# An antibody Fv against a bacterial repressor protein

A lone cysteine, in a loop just ahead of an aromatic-rich helix, marked the binding site on this repressor protein from the Terrabacteria group. All structures and binding changes here were computed, and none was confirmed by measurement.

Target: MAKSSTNVNFKLQSLRKEKNMSYESVAKEVGICKAYYWQIENGNRRLYYDLALKIANVFKLKPDELFYEYYK

Starting design: VH: QVQLVQSGAEVKKPGASVKVSCKAFGYTFTSYDIHWVRQAPGQGLEWVGWIYPLDGKTNYAQKFQGRVTMTRDTSISTAYMELSRLRSDDTAVYYCARETPATDGLDIWGQGTMVTVSS VL: DIQMTQSPSSVSASVGDRVTIACRASESVHMNLNWYQQRPGKAPQLLIYAADDLESGVPSRFSGSGSGTDFTLTINSLQPEDFATYYCQQSYSEYLTFGGGTKLEIK

The prefixes H: and L: denote the binder's heavy and light chains, each numbered sequentially. Target residues have no prefix.

## The CDR-H3 tip and light-chain loops

The first variant was H:p.Pro101Trp + L:p.Tyr92Gln. The proline, in CDR-H3, lay against Ile32, Tyr36 and Tyr48 and shared a backbone hydrogen bond with Cys33; the tyrosine, in CDR-L3, touched Lys3 and Trp38. Judged against the starting design, the pair conferred diminished predicted binding. Tryptophan reached Asp50 and Leu51 but left Tyr48, while glutamine kept Trp38 and bonded through its backbone to Asn44. The bulky indole may have fitted less snugly than proline.

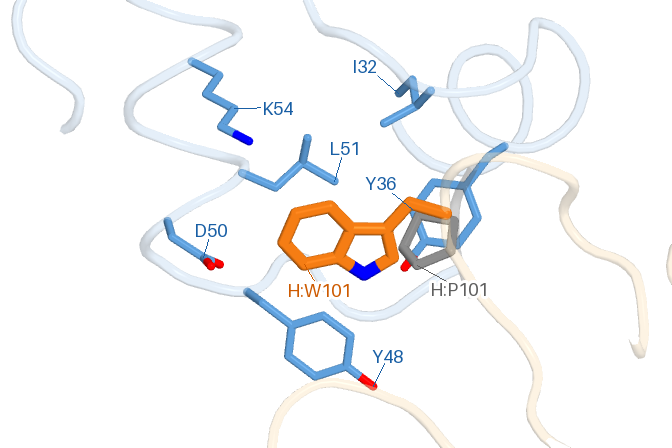
H:p.Pro101Trp near Ile32, Tyr36 and Tyr48, with the old side chain gray, the new one orange and target residues blue. These views use one predicted model apiece and draw its polar contacts as dashes; a bond that most other predictions lack is treated as absent in the text.

H:p.Pro101Asp + L:p.Ser93Arg + L:p.Glu94Asp changed the same proline and two CDR-L3 residues that grazed Arg45 and the target's N-terminus, respectively. This variant was predicted to bind far less tightly than the running best. No reliable pose emerged, though a carboxylate would plausibly suit the proline's hydrophobic surroundings poorly.

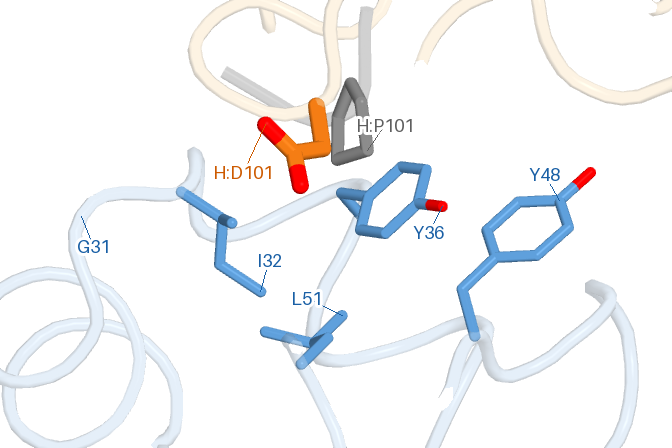
H:p.Pro101Asp beside Ile32, Tyr36 and Tyr48.

L:p.Asn32Ser + L:p.Tyr92Gly shortened a CDR-L1 residue resting on Gln39 and removed the ring touching Lys3 and Trp38. Given these mutations, the variant was expected to surpass the running best, and both were carried forward. Serine hydrogen-bonded to Gln39, glycine only brushed it, and H:Glu99 gained a salt bridge with Arg45. Smaller side chains perhaps let the Fv settle closer.

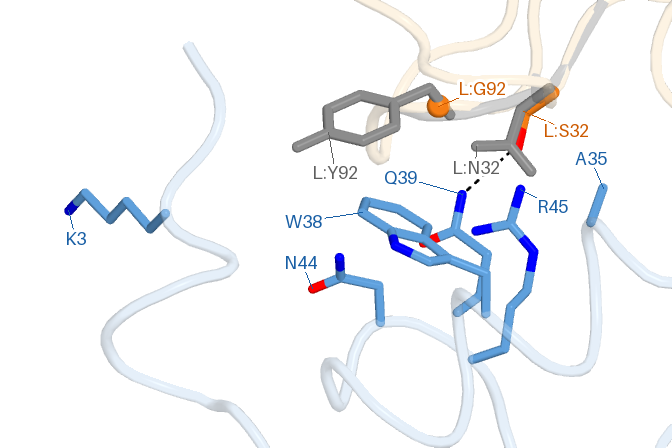
L:p.Asn32Ser + L:p.Tyr92Gly near Lys3, Trp38 and Gln39.

H:p.Pro101Thr + L:p.Met31Gln replaced the proline and a methionine then skimming Lys34 and Ala35. The modelled complex held less tightly than the running best. Glutamine stayed peripheral, threonine missed Tyr48, and H:Ala102 lost its backbone bond to Cys33, suggesting that proline helped shape the loop.

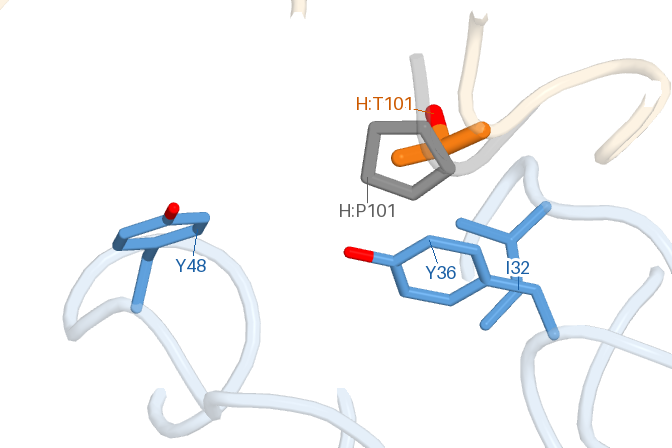
H:p.Pro101Thr with Ile32, Tyr36 and Tyr48.

H:p.Pro101Lys + L:p.His30Met altered the proline and a histidine lying on Trp38. These mutations strongly disfavored predicted binding. Both residues kept the old contacts, with lysine adding Leu51 and methionine Tyr23, but L:Ser91 lost its backbone bond to Arg45. Placing a charge among hydrophobic groups may have outweighed the extra packing.

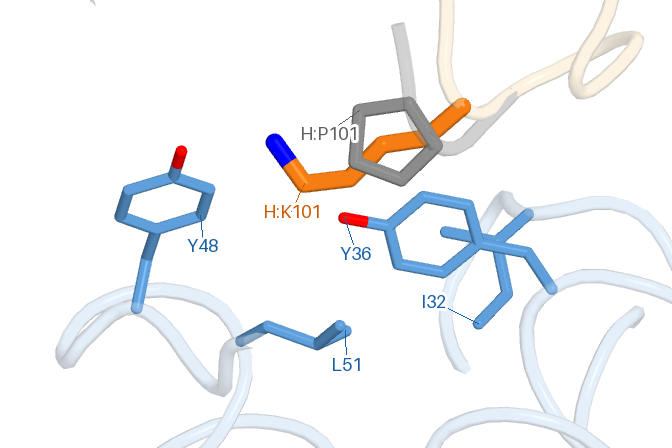
H:p.Pro101Lys among Ile32, Tyr36, Tyr48 and Leu51.

H:p.Ser31Ile + H:p.Pro101Ile + H:p.Asp104Gln replaced a serine grazing Tyr48, the proline, and an aspartate that touched Tyr36 and paired with Arg45. Against the running best, they conferred weaker computed binding. Neither isoleucine held Tyr48, and glutamine traded the salt bridge for packing and a hydrogen bond to Gln39. The branched residue at H:101 possibly strained the loop.

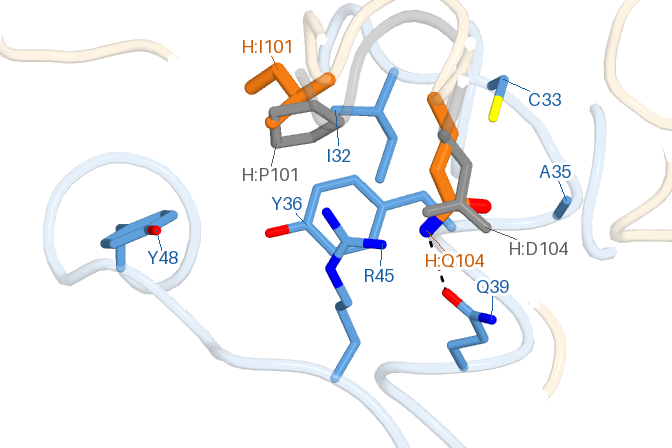
H:p.Pro101Ile + H:p.Asp104Gln near Tyr36, Gln39 and Arg45.

## The basic flanks and the Gln39 helix

H:p.Asp33Leu + L:p.Asp52Asn neutralized the salt-bridge partners of Arg46 and Lys34, respectively. The variant was predicted to bind much less tightly than the running best. It could not be placed with confidence, perhaps because each chain had lost an electrostatic anchor.

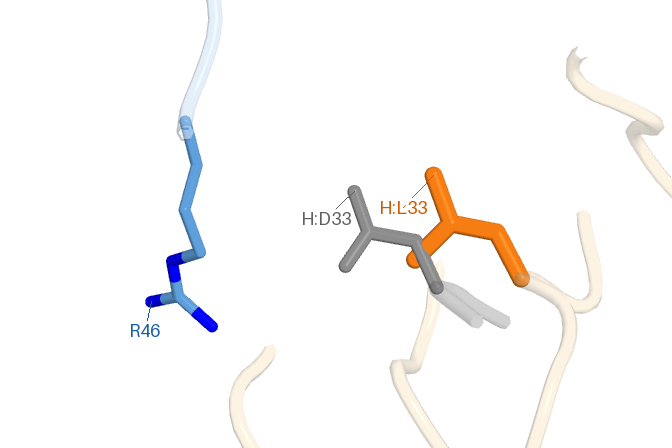
H:p.Asp33Leu beside Arg46.

H:p.Ala102Gly + L:p.Ser32Ala changed an alanine whose backbone bonded to Cys33 and the serine bonded to Gln39. The variant was expected to fall far short of the running best. Both hydrogen bonds disappeared: alanine lacked the hydroxyl, and glycine probably loosened CDR-H3.

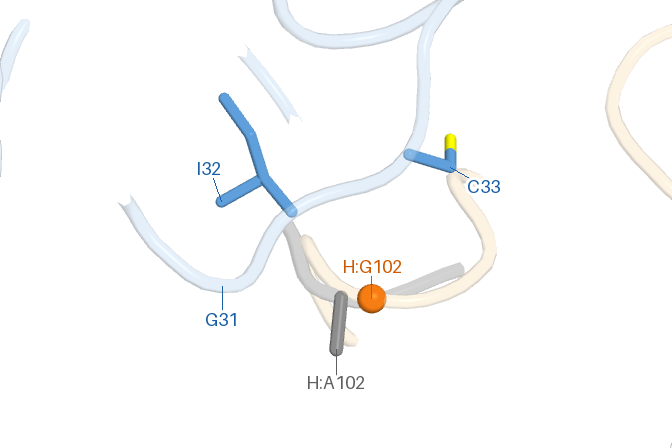
H:p.Ala102Gly alongside Gly31, Ile32 and Cys33.

L:p.Ser32Ile + L:p.Asp52Tyr + L:p.Ser91Trp enlarged the polar partners of Gln39, Lys34 and Arg45. The complex was computed to be far weaker than the running best. Its pose was uncertain, so crowding and the lost negative charge remained only plausible causes.

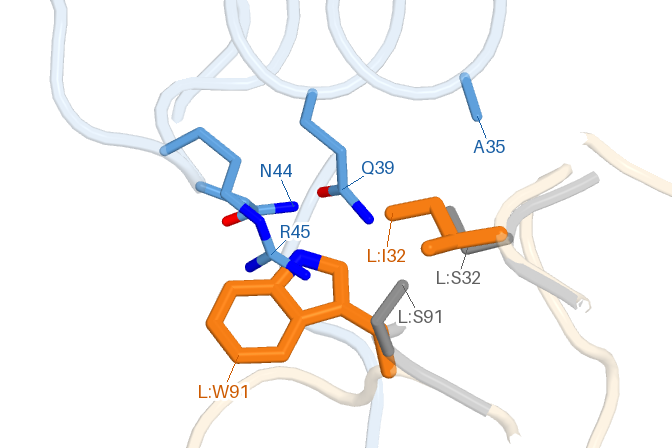
L:p.Ser32Ile + L:p.Ser91Trp laid onto the earlier design's pose, near Ala35, Gln39, Asn44 and Arg45.

H:p.Tyr52Asp + H:p.Pro101Leu replaced a CDR-H2 ring lying against Arg46 and Tyr48, along with the proline. The pair heavily disfavored modelled binding. Aspartate formed a salt bridge with Arg46 and a hydrogen bond with Tyr48, while leucine kept Cys33 and Tyr36 but left Ile32 and Tyr48. Polar gains apparently did not repay the lost packing.

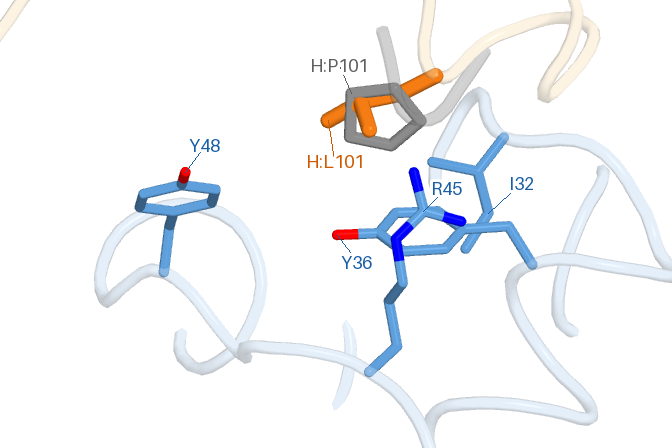
H:p.Pro101Leu near Ile32, Tyr36 and Tyr48.

## Around Tyr36 and Arg45

H:p.Asp104Thr + L:p.Ser32Asn replaced the aspartate contacting Tyr36 and Arg45 and restored asparagine opposite Gln39. Judged against the running best, this reduced predicted binding. Asparagine still bonded to Gln39, and threonine lay against Cys33, Ala35 and Tyr36. The Arg45 salt bridge at this position went, as did the bond from H:Ala102 to Cys33, so threonine may have shifted the loop.

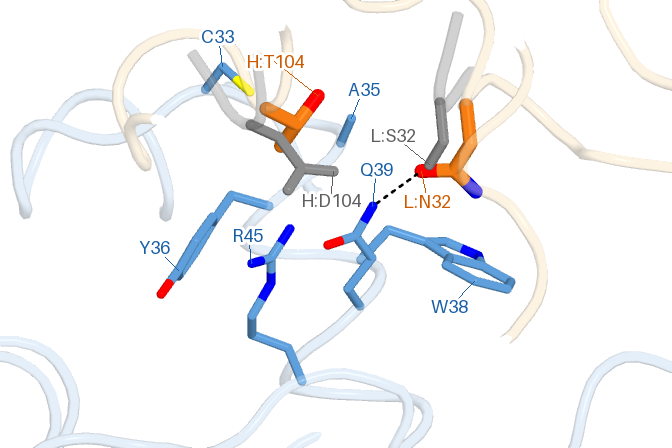
H:p.Asp104Thr + L:p.Ser32Asn with Cys33, Tyr36, Gln39 and Arg45.

H:p.Trp50Ile + H:p.Asp104Ala + L:p.Ser91Ala changed a tryptophan grazing Arg46, the same aspartate, and the serine whose backbone bonded to Arg45. This variant was predicted to bind more tightly and became the running best. Isoleucine made no lasting contact, H:Ala104 kept Tyr36, and the L:Ala91 backbone bonded to Gln39. H:Asp33 switched from Arg46 to Arg45 and bonded to Tyr48, possibly compensating for the removed charge. No single mutation could be credited.

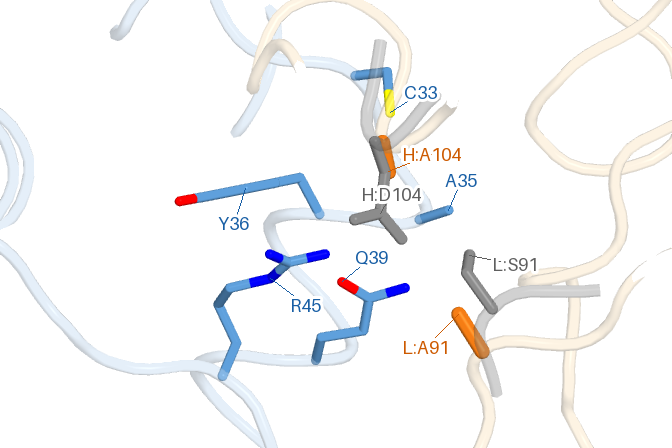
H:p.Asp104Ala + L:p.Ser91Ala near Tyr36, Gln39 and Arg45.

H:p.Asp33Tyr + H:p.Pro101Phe + L:p.Ser93His replaced that new Arg45 partner, the proline on Ile32 and Tyr36, and a serine brushing Asn44. Given these mutations, binding was expected to fall well below the running best. Phenylalanine kept the proline's contacts and histidine stayed marginal. Tyrosine met Tyr36 and Tyr48 but offered Arg45 no charge, and H:Asp55 lost its pairing with Arg46; both losses were probably costly.

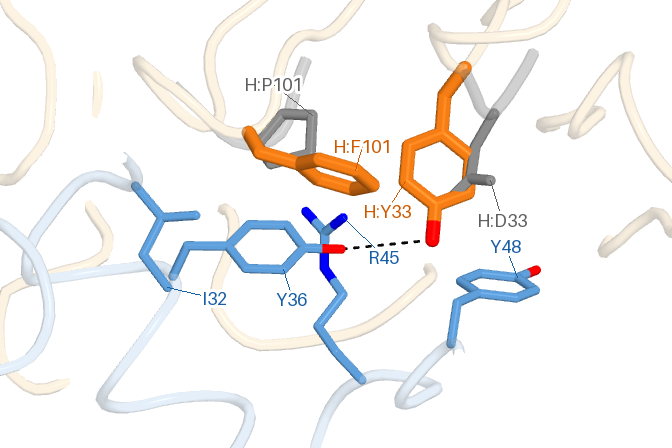
H:p.Asp33Tyr + H:p.Pro101Phe among Ile32, Tyr36, Arg45 and Tyr48.

## From Lys34 to the Asn44 loop

H:p.Leu106Phe + L:p.Met31Gln changed a CDR-H3 leucine without persistent target contact and the methionine now resting on Lys34. The modelled complex bound more tightly than the running best, and both mutations were kept. Glutamine stayed on Lys34, phenylalanine remained off the target, and CDR-L3 rearranged its backbone hydrogen bonds. These contacts did not clearly explain the gain.

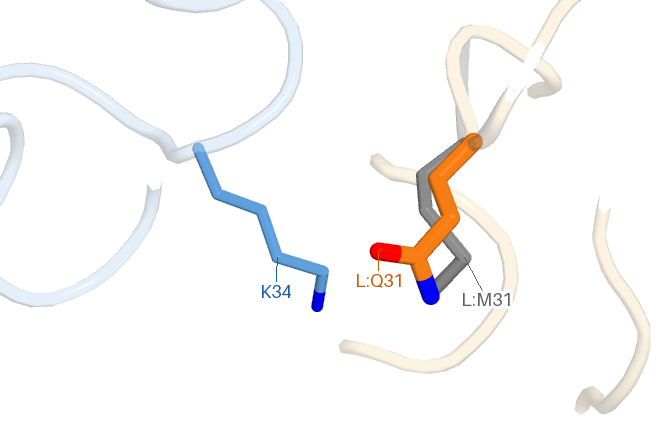
L:p.Met31Gln beside Lys34.

H:p.Ala104Tyr + L:p.Ser32Phe put rings in place of the alanine on Tyr36 and the serine contacting Trp38 and Gln39. Together they strongly disfavored predicted binding. No dependable pose was found, and both positions likely lacked room for an aromatic group.

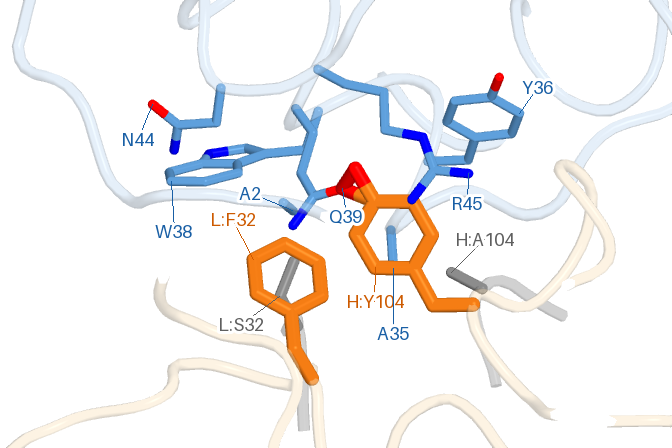
H:p.Ala104Tyr + L:p.Ser32Phe near Tyr36, Trp38 and Gln39.

H:p.Thr103Met + L:p.Asp52Gln + L:p.Glu94Tyr replaced a threonine skimming Cys33, an aspartate paired with Lys34, and a glutamate grazing Asn44. Relative to the running best, they conferred greatly diminished computed binding. Methionine and tyrosine remained marginal while glutamine let go of Lys34, making the lost salt bridge the likeliest cause.

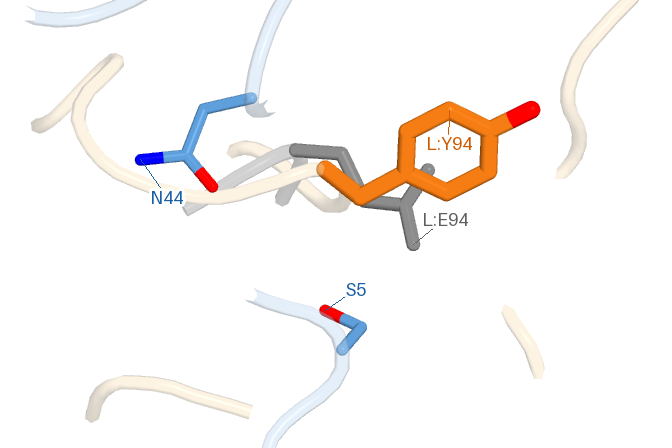
L:p.Glu94Tyr near Ser5 and Asn44.

H:p.Tyr52Asp + L:p.Gly92Ser changed the tyrosine on Arg46 and a glycine lightly touching Trp38, Asn42 and Asn44. The variant was predicted to bind far less tightly than the running best. Aspartate again made polar contacts with Arg46 and Tyr48, and serine added little. H:Leu54 left Tyr48 and L:Ser32 left Trp38, again suggesting that packing mattered more than the added charge.

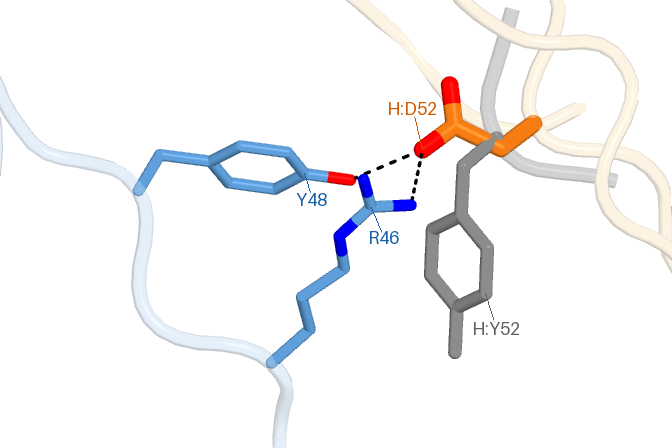
H:p.Tyr52Asp with Arg46 and Tyr48.

## The whole interface

The best design combined H:p.Trp50Ile + H:p.Asp104Ala + H:p.Leu106Phe + L:p.Met31Gln + L:p.Asn32Ser + L:p.Ser91Ala + L:p.Tyr92Gly. It had a confidently modelled interface and was predicted to bind far better than the start.

Final design: VH: QVQLVQSGAEVKKPGASVKVSCKAFGYTFTSYDIHWVRQAPGQGLEWVGIIYPLDGKTNYAQKFQGRVTMTRDTSISTAYMELSRLRSDDTAVYYCARETPATAGFDIWGQGTMVTVSS VL: DIQMTQSPSSVSASVGDRVTIACRASESVHQSLNWYQQRPGKAPQLLIYAADDLESGVPSRFSGSGSGTDFTLTINSLQPEDFATYYCQQAGSEYLTFGGGTKLEIK

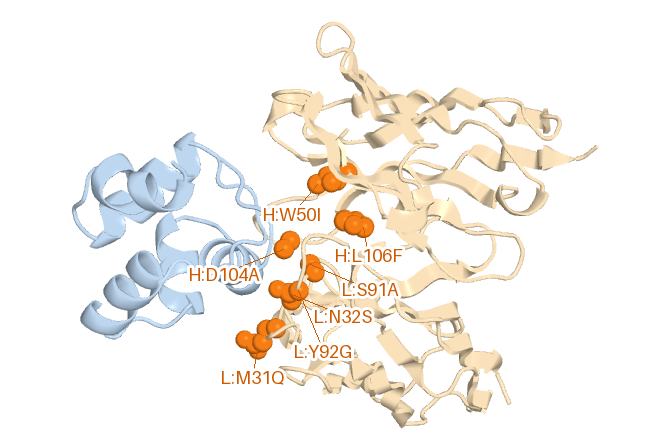
The final complex, with the target pale blue, the binder pale orange and side chains that differ from the start as orange spheres.

The predictions favored acidic partners for the target's basic residues: H:Asp33 and H:Glu99 for Arg45, H:Asp55 for Arg46, and L:Asp52 and L:Asp53 for Lys34. Between these they favored compact residues, with H:Pro101 bonded to the Cys33 backbone, H:Ala104 on Tyr36, the L:Ser32 hydroxyl at Gln39, and small CDR-L3 residues offering backbone to Asn44. Larger side chains supplied the surrounding packing: H:Tyr52 on Arg46, H:Leu54 on Tyr48, L:His30 on Tyr23 and Trp38, and L:Tyr49 on Cys33.

The predictions disfavored replacing H:Pro101, removing the charge at H:33 or L:52, exchanging H:Tyr52 for aspartate, and adding bulk at H:104, L:32 or L:91. Because every variant combined mutations, each preference remained an inference.